The target is a P-loop containing nucleoside triphosphate hydrolase protein from leotiomyceta: MDSQTITILFVGDERCGKSTLLSRISRGRHNLKGRDSITLLRDLDQPFIFDIRARRGDYRLEFYDTSSPESWRLLRPDLVILCYDISQRLSLINLQRVWNKEVRTAGVTGDNTPVLMLGLKRDLRSENDPNGTIYPQEAYRMAQEMRLDKYMECSAVTGELLEEVFDDICTTALKTTTSEGGQSEGGCTIM

The starting design is a minibinder of 64 residues: GYNGPYTLAEYLDMFEKMIKKHPELAKIFERALNKNIRYAKTEEEREKFKALLKKFGLKRLDIR

Structure prediction before any mutation:
């Protein structure tokens, strides 16, 4: 009765927080609130699998955090999450100049593949950032310019907005299995 | 089924080259091959992915 396995690819700079987020999520939904001490899973533990029972049936969400763009064409993700570190402006620049381009390369995403933007390490945003503070409105404008489907932020360490981000990812993933699809209708939204 | 921009033969060749080049990613390739087997639209397509899975000693998985 479930209809398929859904492949979700996280992309971004190596230390932007992707593995921390996935390690926390992989320990189950109960760990999405409050501060947590996170033990990182190894690359050998990929994909991280999350099974969902929904009204339409059973779904298997497979989360990949591989740094090898060559492998992305073989994965053929159903949903892509472009990640950056809110405390590291270079990671935002790399999201735009490198990762968005690599994900849009033929064979990785198609015309109907949703691409979301996720700011990580929200707890480290500082008013005294020597490289200029990244406020949500700046990142949202960049997501709109890149024609991404949604901008989100969270902290895997403190749990702030983590449950909301995970719920949005799961909802979007399930929508990719429907005729409506997972893409936004009127441009980039913001959580 | 497979609907990417490469021919099926090119896509299978990409799998073979990547498995040889990156044996440390074998678990990822195993799951990707099983997904292609599960959602193949023809028996010819399915058998070609199965053959590649067997060639590299990767396991059939019950992907739902």
């Amino acid at each position: 009765m479930d209809s398929q396995t859904i492949t979700i690819l996280f992309v971004g700079d190596e230390r932007c927080g992707k593995s921390t987020l996935l390690s926390r999520i992989s320990r189950g939904r109960h760990n999405l609130k409050g501060r947590d001490s996170i033990t990182l899973l190894r690359d050998l533990d990929q994909p991280f699998i999350f099974d969902i029972r929904a009204r339409r049936g059973d779904y298997r969400l497979e989360f990949y955090d591989t740094s090898s763009p060559e492998s992305w064409r073989l994965l053929r993700p159903d949903l892509v999450i472009l990640c950056y570190d809110i405390s590291q402006r270079l990671s935002l620049i790399n999201l735009q100049r490198v990762w968005n381009k690599e994900v849009r390369t033929a064979g990785v995403t198609g015309d109907n593949t949703p691409v979301l933007m996720l700011g990580l390490k929200r707890d480290l945003r500082s008013e005294n950032d020597p490289n200029g503070t990244i406020y949500p409105q700046e990142a949202y404008r960049m997501a709109q310019e890149m024609r991404l489907d949604k901008y989100m932020e969270c902290s895997a360490v403190t749990g702030e907005l983590l449950e909301e981000v995970f719920d949005d990812i799961c909802t979007t993933a399930l929508k990719t299995t429907t005729s409506e699809g997972g893409q936004s209708e009127g441009g980039c939204t913001i959580m | 089924g497979y609907n990417g921009p490469y021919t099926l033969a090119e896509y299978l060749d990409m799998f073979e080259k990547m498995i040889k080049k990156h044996p440390e990613l074998a678990k990822i390739f195993e799951r990707a091959l099983n997904k292609n087997i599960r959602y193949a639209k023809t028996e010819e397509e399915r058998e070609k992915f199965k053959a590649l899975l067997k060639k590299f000693g990767l396991k059939r998985l019950d992907i739902r």

The site centres on a helical stretch of the target that carries Glu70, Ser71, Arg73, Leu74 and Leu75. The binder's first helix lies against it, while its second also reaches strand residues, including Thr5, Thr7, Arg60, Glu62 and Tyr64. Every structure and outcome here comes from a computer model's assessment of the interface, and none is measured.

What happens with A32Q, which puts glutamine where an alanine of the binder's second helix only grazes the target's Leu74? The change is predicted to weaken binding. No reliable pose emerges, so we can only suppose that a longer side chain fits poorly here.

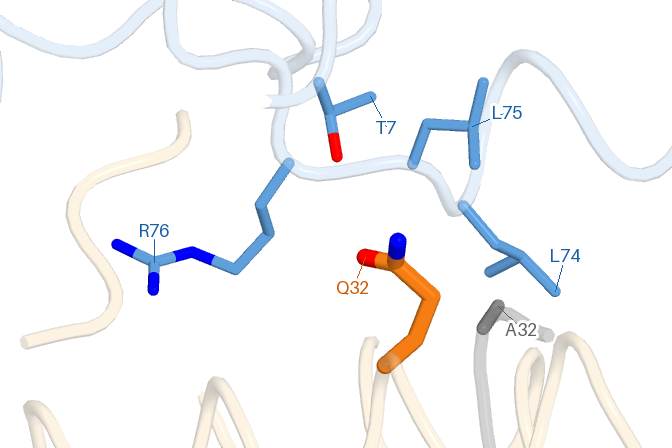
A32Q is shown near the target's Thr7, Leu74, Leu75 and Arg76, with the old side chain gray, the new one orange and target residues blue. Here and below, any dashes link polar atoms that lie close in one sampled model; the text goes by what most predictions agree on, which may be fewer bonds.

How about P5N/A32Q, which also replaces a loop proline resting on the target's Ala106 and Gly107? This design is expected to be a weaker binder than the start. Its placement is uncertain, and the pair cannot tell us what the proline contributes.

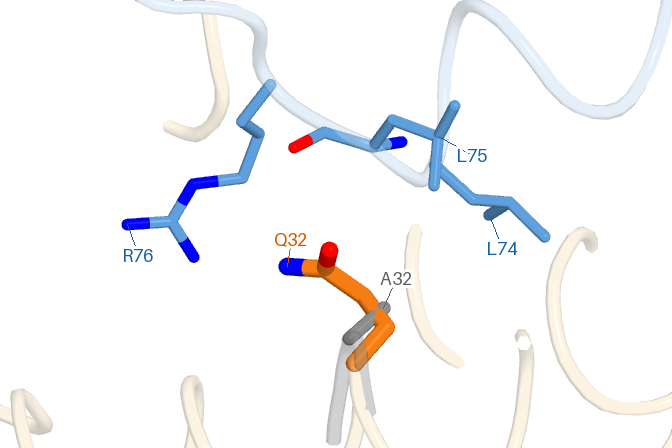
A32Q appears beside the target's Leu74, Leu75 and Arg76.

What does P5N do alone, at that same contact with Ala106 and Gly107? It is predicted to impair binding, so the start remains the running best. The new contacts are unclear, but proline's rigid ring may help hold the loop against the target.

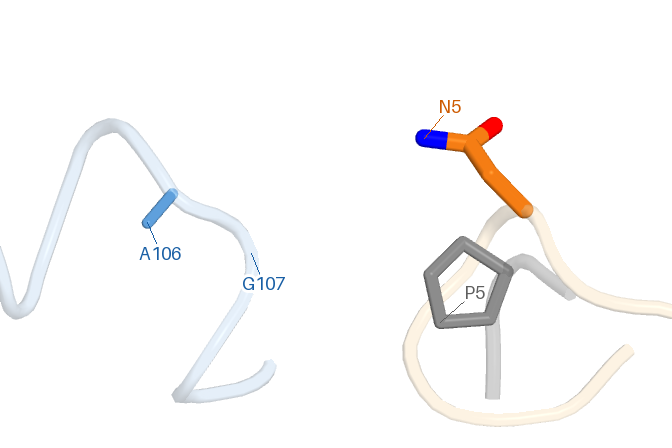
P5N is shown with the target's Ala106 and Gly107.

The binder's Tyr11 lies against the target's Leu74 and Arg76 and hydrogen-bonds to the Leu74 backbone, while its Arg64 brushes the target's Asp2, Gln4 and Thr5. What follows from Y11Q/R64Q? Weaker binding is predicted, with no dependable pose. Tyrosine has more contacts to lose and is the likelier cause, though neither change is tested alone.

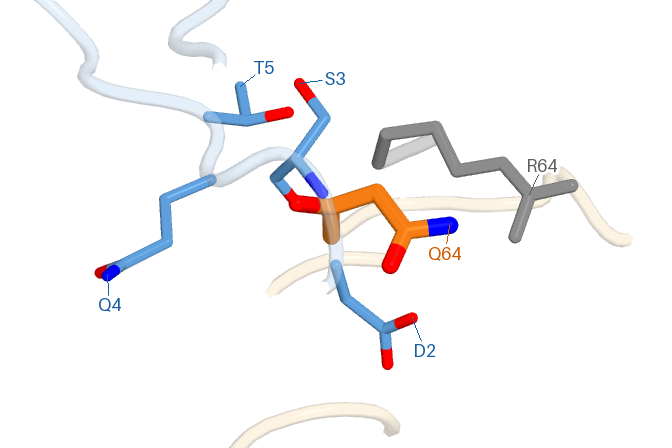
R64Q is drawn near the target's Asp2, Ser3, Gln4 and Thr5.

In the binder's first helix, Met14 touches the target's Arg73 and Leu74, and Phe15 also meets Leu74. How does M14L/F15M fare, with both positions still hydrophobic? The pair is predicted to weaken binding. The model cannot place this design with confidence, but the result suggests that shape matters around Leu74 as well as hydrophobicity.

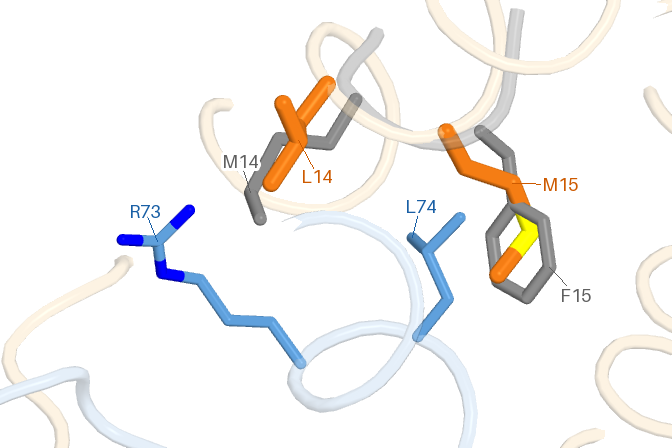
M14L/F15M is shown against the target's Arg73 and Leu74.

What would you expect from E24T/A32Y, given that the binder's Glu24 only skims the target's Leu44, as Ala32 does Leu74? The design is expected to be a weaker binder, and the start still stands. There is no trustworthy pose to inspect. Crowding at position 32 would fit both tyrosine and glutamine, although E24T may contribute.

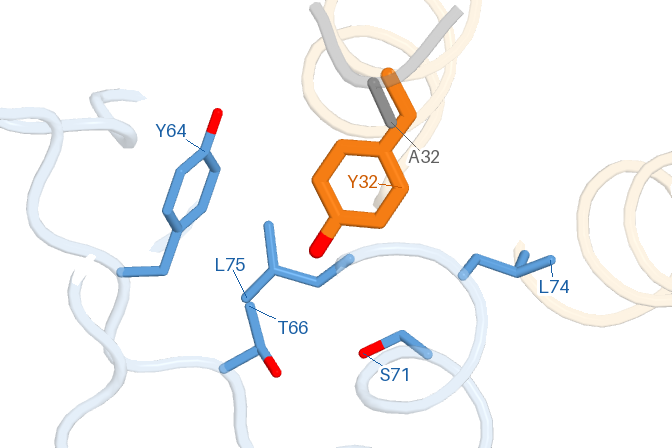
A32Y appears among the target's Tyr64, Thr66, Ser71, Leu74 and Leu75.

The binder's Met18 rests on the target's Glu70, Ser71 and Leu74. Its Arg31 touches the target's Pro47 and forms a salt bridge with Glu62, close to the positive Arg60. Where does M18Y/R31S take us? It is predicted to improve binding and becomes the running best. Tyr18 keeps methionine's partners and adds a hydrogen bond to the target's Ser68, Ser31 retains Pro47, and the binder's Ile63 leaves the target's Thr5. A broader packing surface and less charge repulsion could both help, but this design cannot separate them.

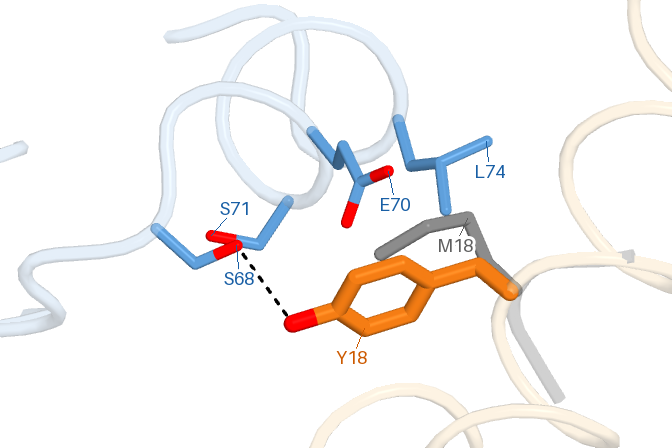
M18Y is shown with the target's Ser68, Glu70, Ser71 and Leu74.

On this new background, what does F29I do to a binder position that contacts the target's Ser71, Leu74 and Leu75? Predicted binding is about the same, and the change is not kept. Ile29 only grazes Leu74, while the binder's Glu24 settles against the target's Leu44, perhaps offsetting the loss.

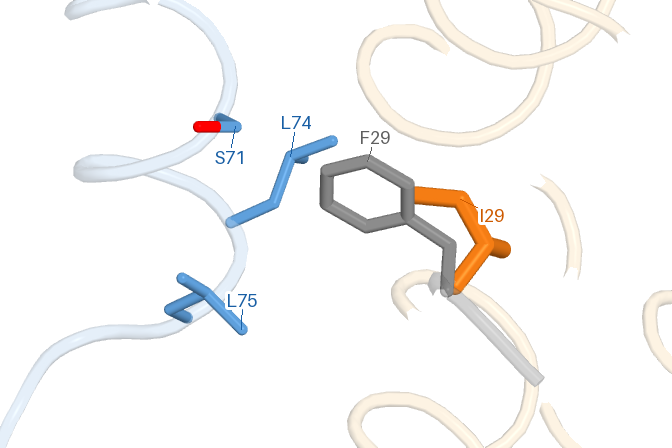
F29I is drawn beside the target's Ser71, Leu74 and Leu75.

And F15W, which enlarges a ring already lying on the target's Leu74? This is predicted to strengthen binding, so Trp15 joins the running best. It still meets Leu74, while the binder's Lys27 now touches the target's Gln46 and hydrogen-bonds to the backbones of Asp45 and Pro47. The binder's Met14 and Phe29 lose contact with Arg73 and Leu74, respectively. The larger ring may cover the leucine more fully.

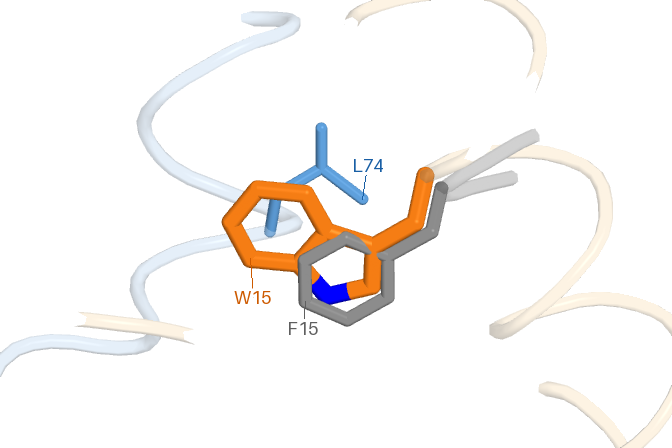
F15W appears next to the target's Leu74.

The binder's Leu25 makes only glancing contact with the target's Asp43 and Leu44. What comes of L25Q? The design is expected to be a stronger binder and is carried forward. Gln25 has no lasting target partner, so its own contacts do not explain the gain. Elsewhere, the binder's Met14 regains Arg73, its Ile28 reaches Leu44 and its Phe29 meets Ser71, while Lys27 loses its recent contacts. The helices may simply sit a little differently.

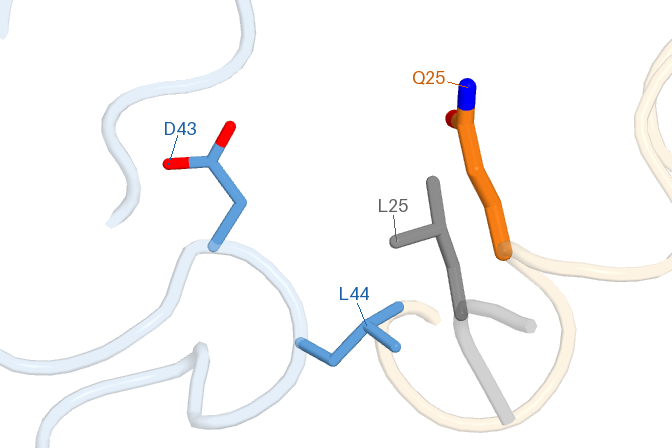
L25Q is shown near the target's Asp43 and Leu44.

What if G4D/Y18K introduces charges, where the binder's Gly4 brushes the target's Arg76 and its Tyr18 covers Glu70, Ser71 and Leu74? The pair is predicted to impair binding severely, and no convincing pose remains. Lysine could in principle pair with Glu70, but it probably cannot replace the ring's packing. Aspartate in the loop may also cost something.

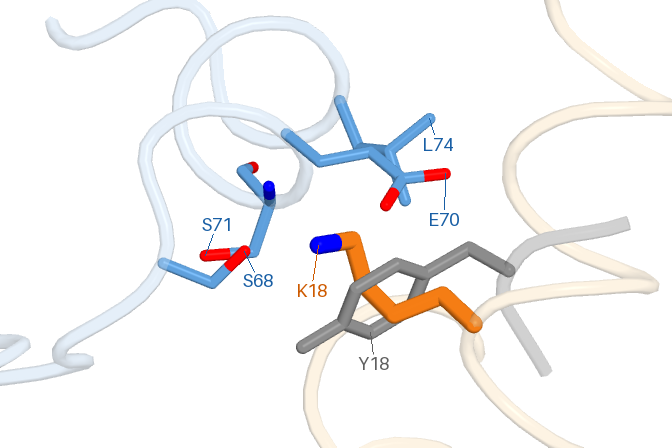
Y18K is laid onto the earlier design's pose, beside the target's Ser68, Glu70, Ser71 and Leu74.

Tyr18 still covers that patch in the running best, and the binder's Ser31 now hydrogen-bonds to the target's Glu62. What happens when Y18M/S31R restores both starting residues? A far weaker binder is expected, with no reliable placement. At least one of the two replaced residues appears important even with Trp15 and Gln25 present.

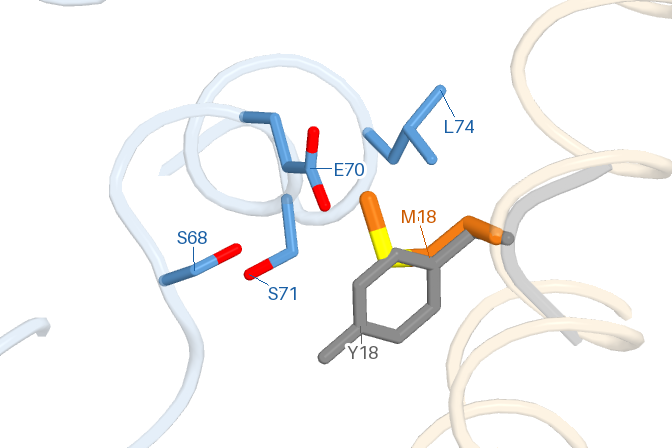
Y18M is drawn with the target's Ser68, Glu70, Ser71 and Leu74.

What about Y18M alone, exchanging the ring on Glu70, Ser71 and Leu74 while keeping Ser31? It is predicted to weaken binding greatly, which isolates tyrosine's importance. Methionine touches the same target residues, and the Ser68 hydrogen bond is already absent from the running best, so the contacts do not explain the gap. A flat, rigid ring plausibly fits this surface better than a flexible chain.

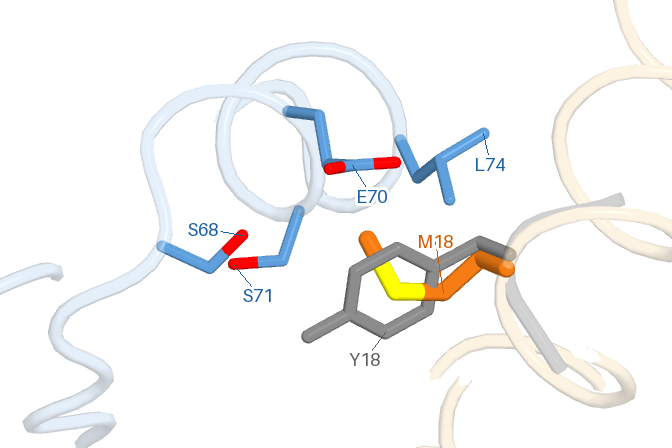
The single change Y18M is shown with the target's Ser68, Glu70, Ser71 and Leu74.

How does E24D/F29Y compare, when the binder's Glu24 skims the target's Leu44 and its Phe29 rests on Ser71 and Leu75? Binding is predicted to be essentially unchanged, and the running best stays. Asp24 still skims Leu44, while Tyr29 keeps both partners and adds the target's Thr66. Taken with the isoleucine result, this suggests that position 29 tolerates several bulky side chains.

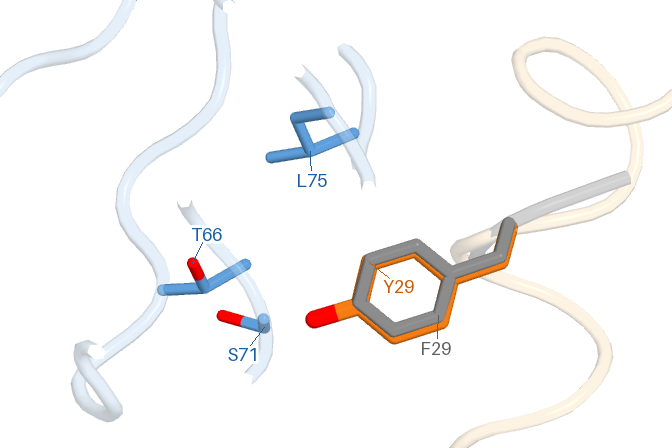
F29Y appears beside the target's Thr66, Ser71 and Leu75.

What does S31R do by itself, replacing the serine that hydrogen-bonds to the target's Glu62? It is predicted to impair binding. Arg31 touches the target's Pro47 and Ile49 and forms a salt bridge with Glu62, but again sits near Arg60. Meanwhile the binder's Lys21 loses its salt bridge to Glu70, and its Tyr39 loses a hydrogen bond to the Thr5 backbone. Repulsion and these losses probably outweigh the added contacts.

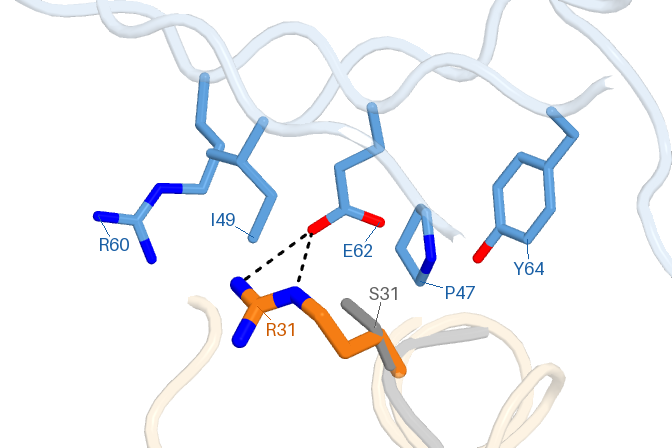
S31R is shown among the target's Pro47, Ile49, Arg60, Glu62 and Tyr64.

And E24D/R64A, where the binder's Glu24 lightly touches the target's Leu44 and its Arg64 brushes Met1 and Ser3? This design is expected to be a weaker binder and is set aside. Asp24 keeps the light touch, and Ala64 has no stable partner. Since E24D is tolerated alongside F29Y, suspicion falls on losing the arginine, though such faint contacts explain little.

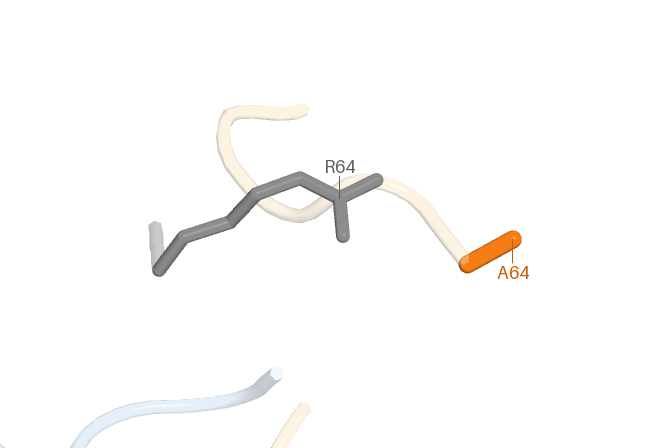
R64A is shown with the old binder laid onto the new pose and no target residue near enough to draw.

The best design overall carries F15W/M18Y/L25Q/R31S, has a confidently modelled interface and is expected to be a far stronger binder than the start: GYNGPYTLAEYLDMWEKYIKKHPEQAKIFESALNKNIRYAKTEEEREKFKALLKKFGLKRLDIR

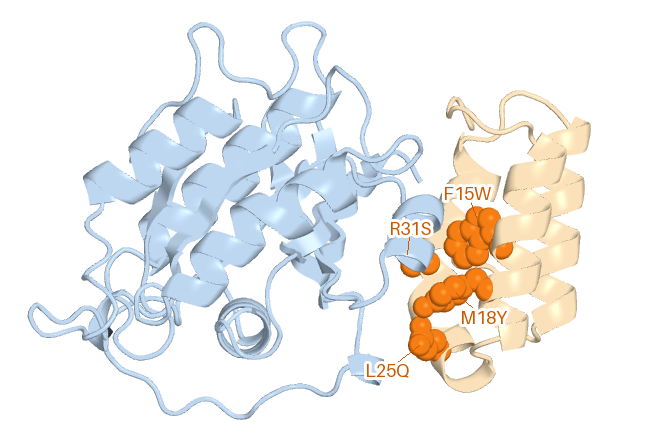
The final complex is shown with the target pale blue, the binder pale orange and the side chains that differ from the start as orange spheres.

What, then, does this target want? The predictions favor broad aromatic side chains around its Leu74: the binder's Tyr18 most clearly, along with Trp15 and probably Tyr11, with Met14 alongside. On the second helix they favor small, neutral serine at 31 and glutamine at 25, while Ile28 and a bulky residue at 29 supply hydrophobic contact. Polar links complete the modelled interface, from the binder's Lys21 to the target's Glu70, from Lys35 to Thr7 and Asp78, and from Arg38 and Tyr39 to Thr5.

The predictions argue against flexible chains at binder position 18, enlarging Ala32, exchanging Pro5 for asparagine and, less certainly, removing Arg64. They also disfavor arginine at 31, where a salt bridge to the target's Glu62 brings a positive charge close to Arg60.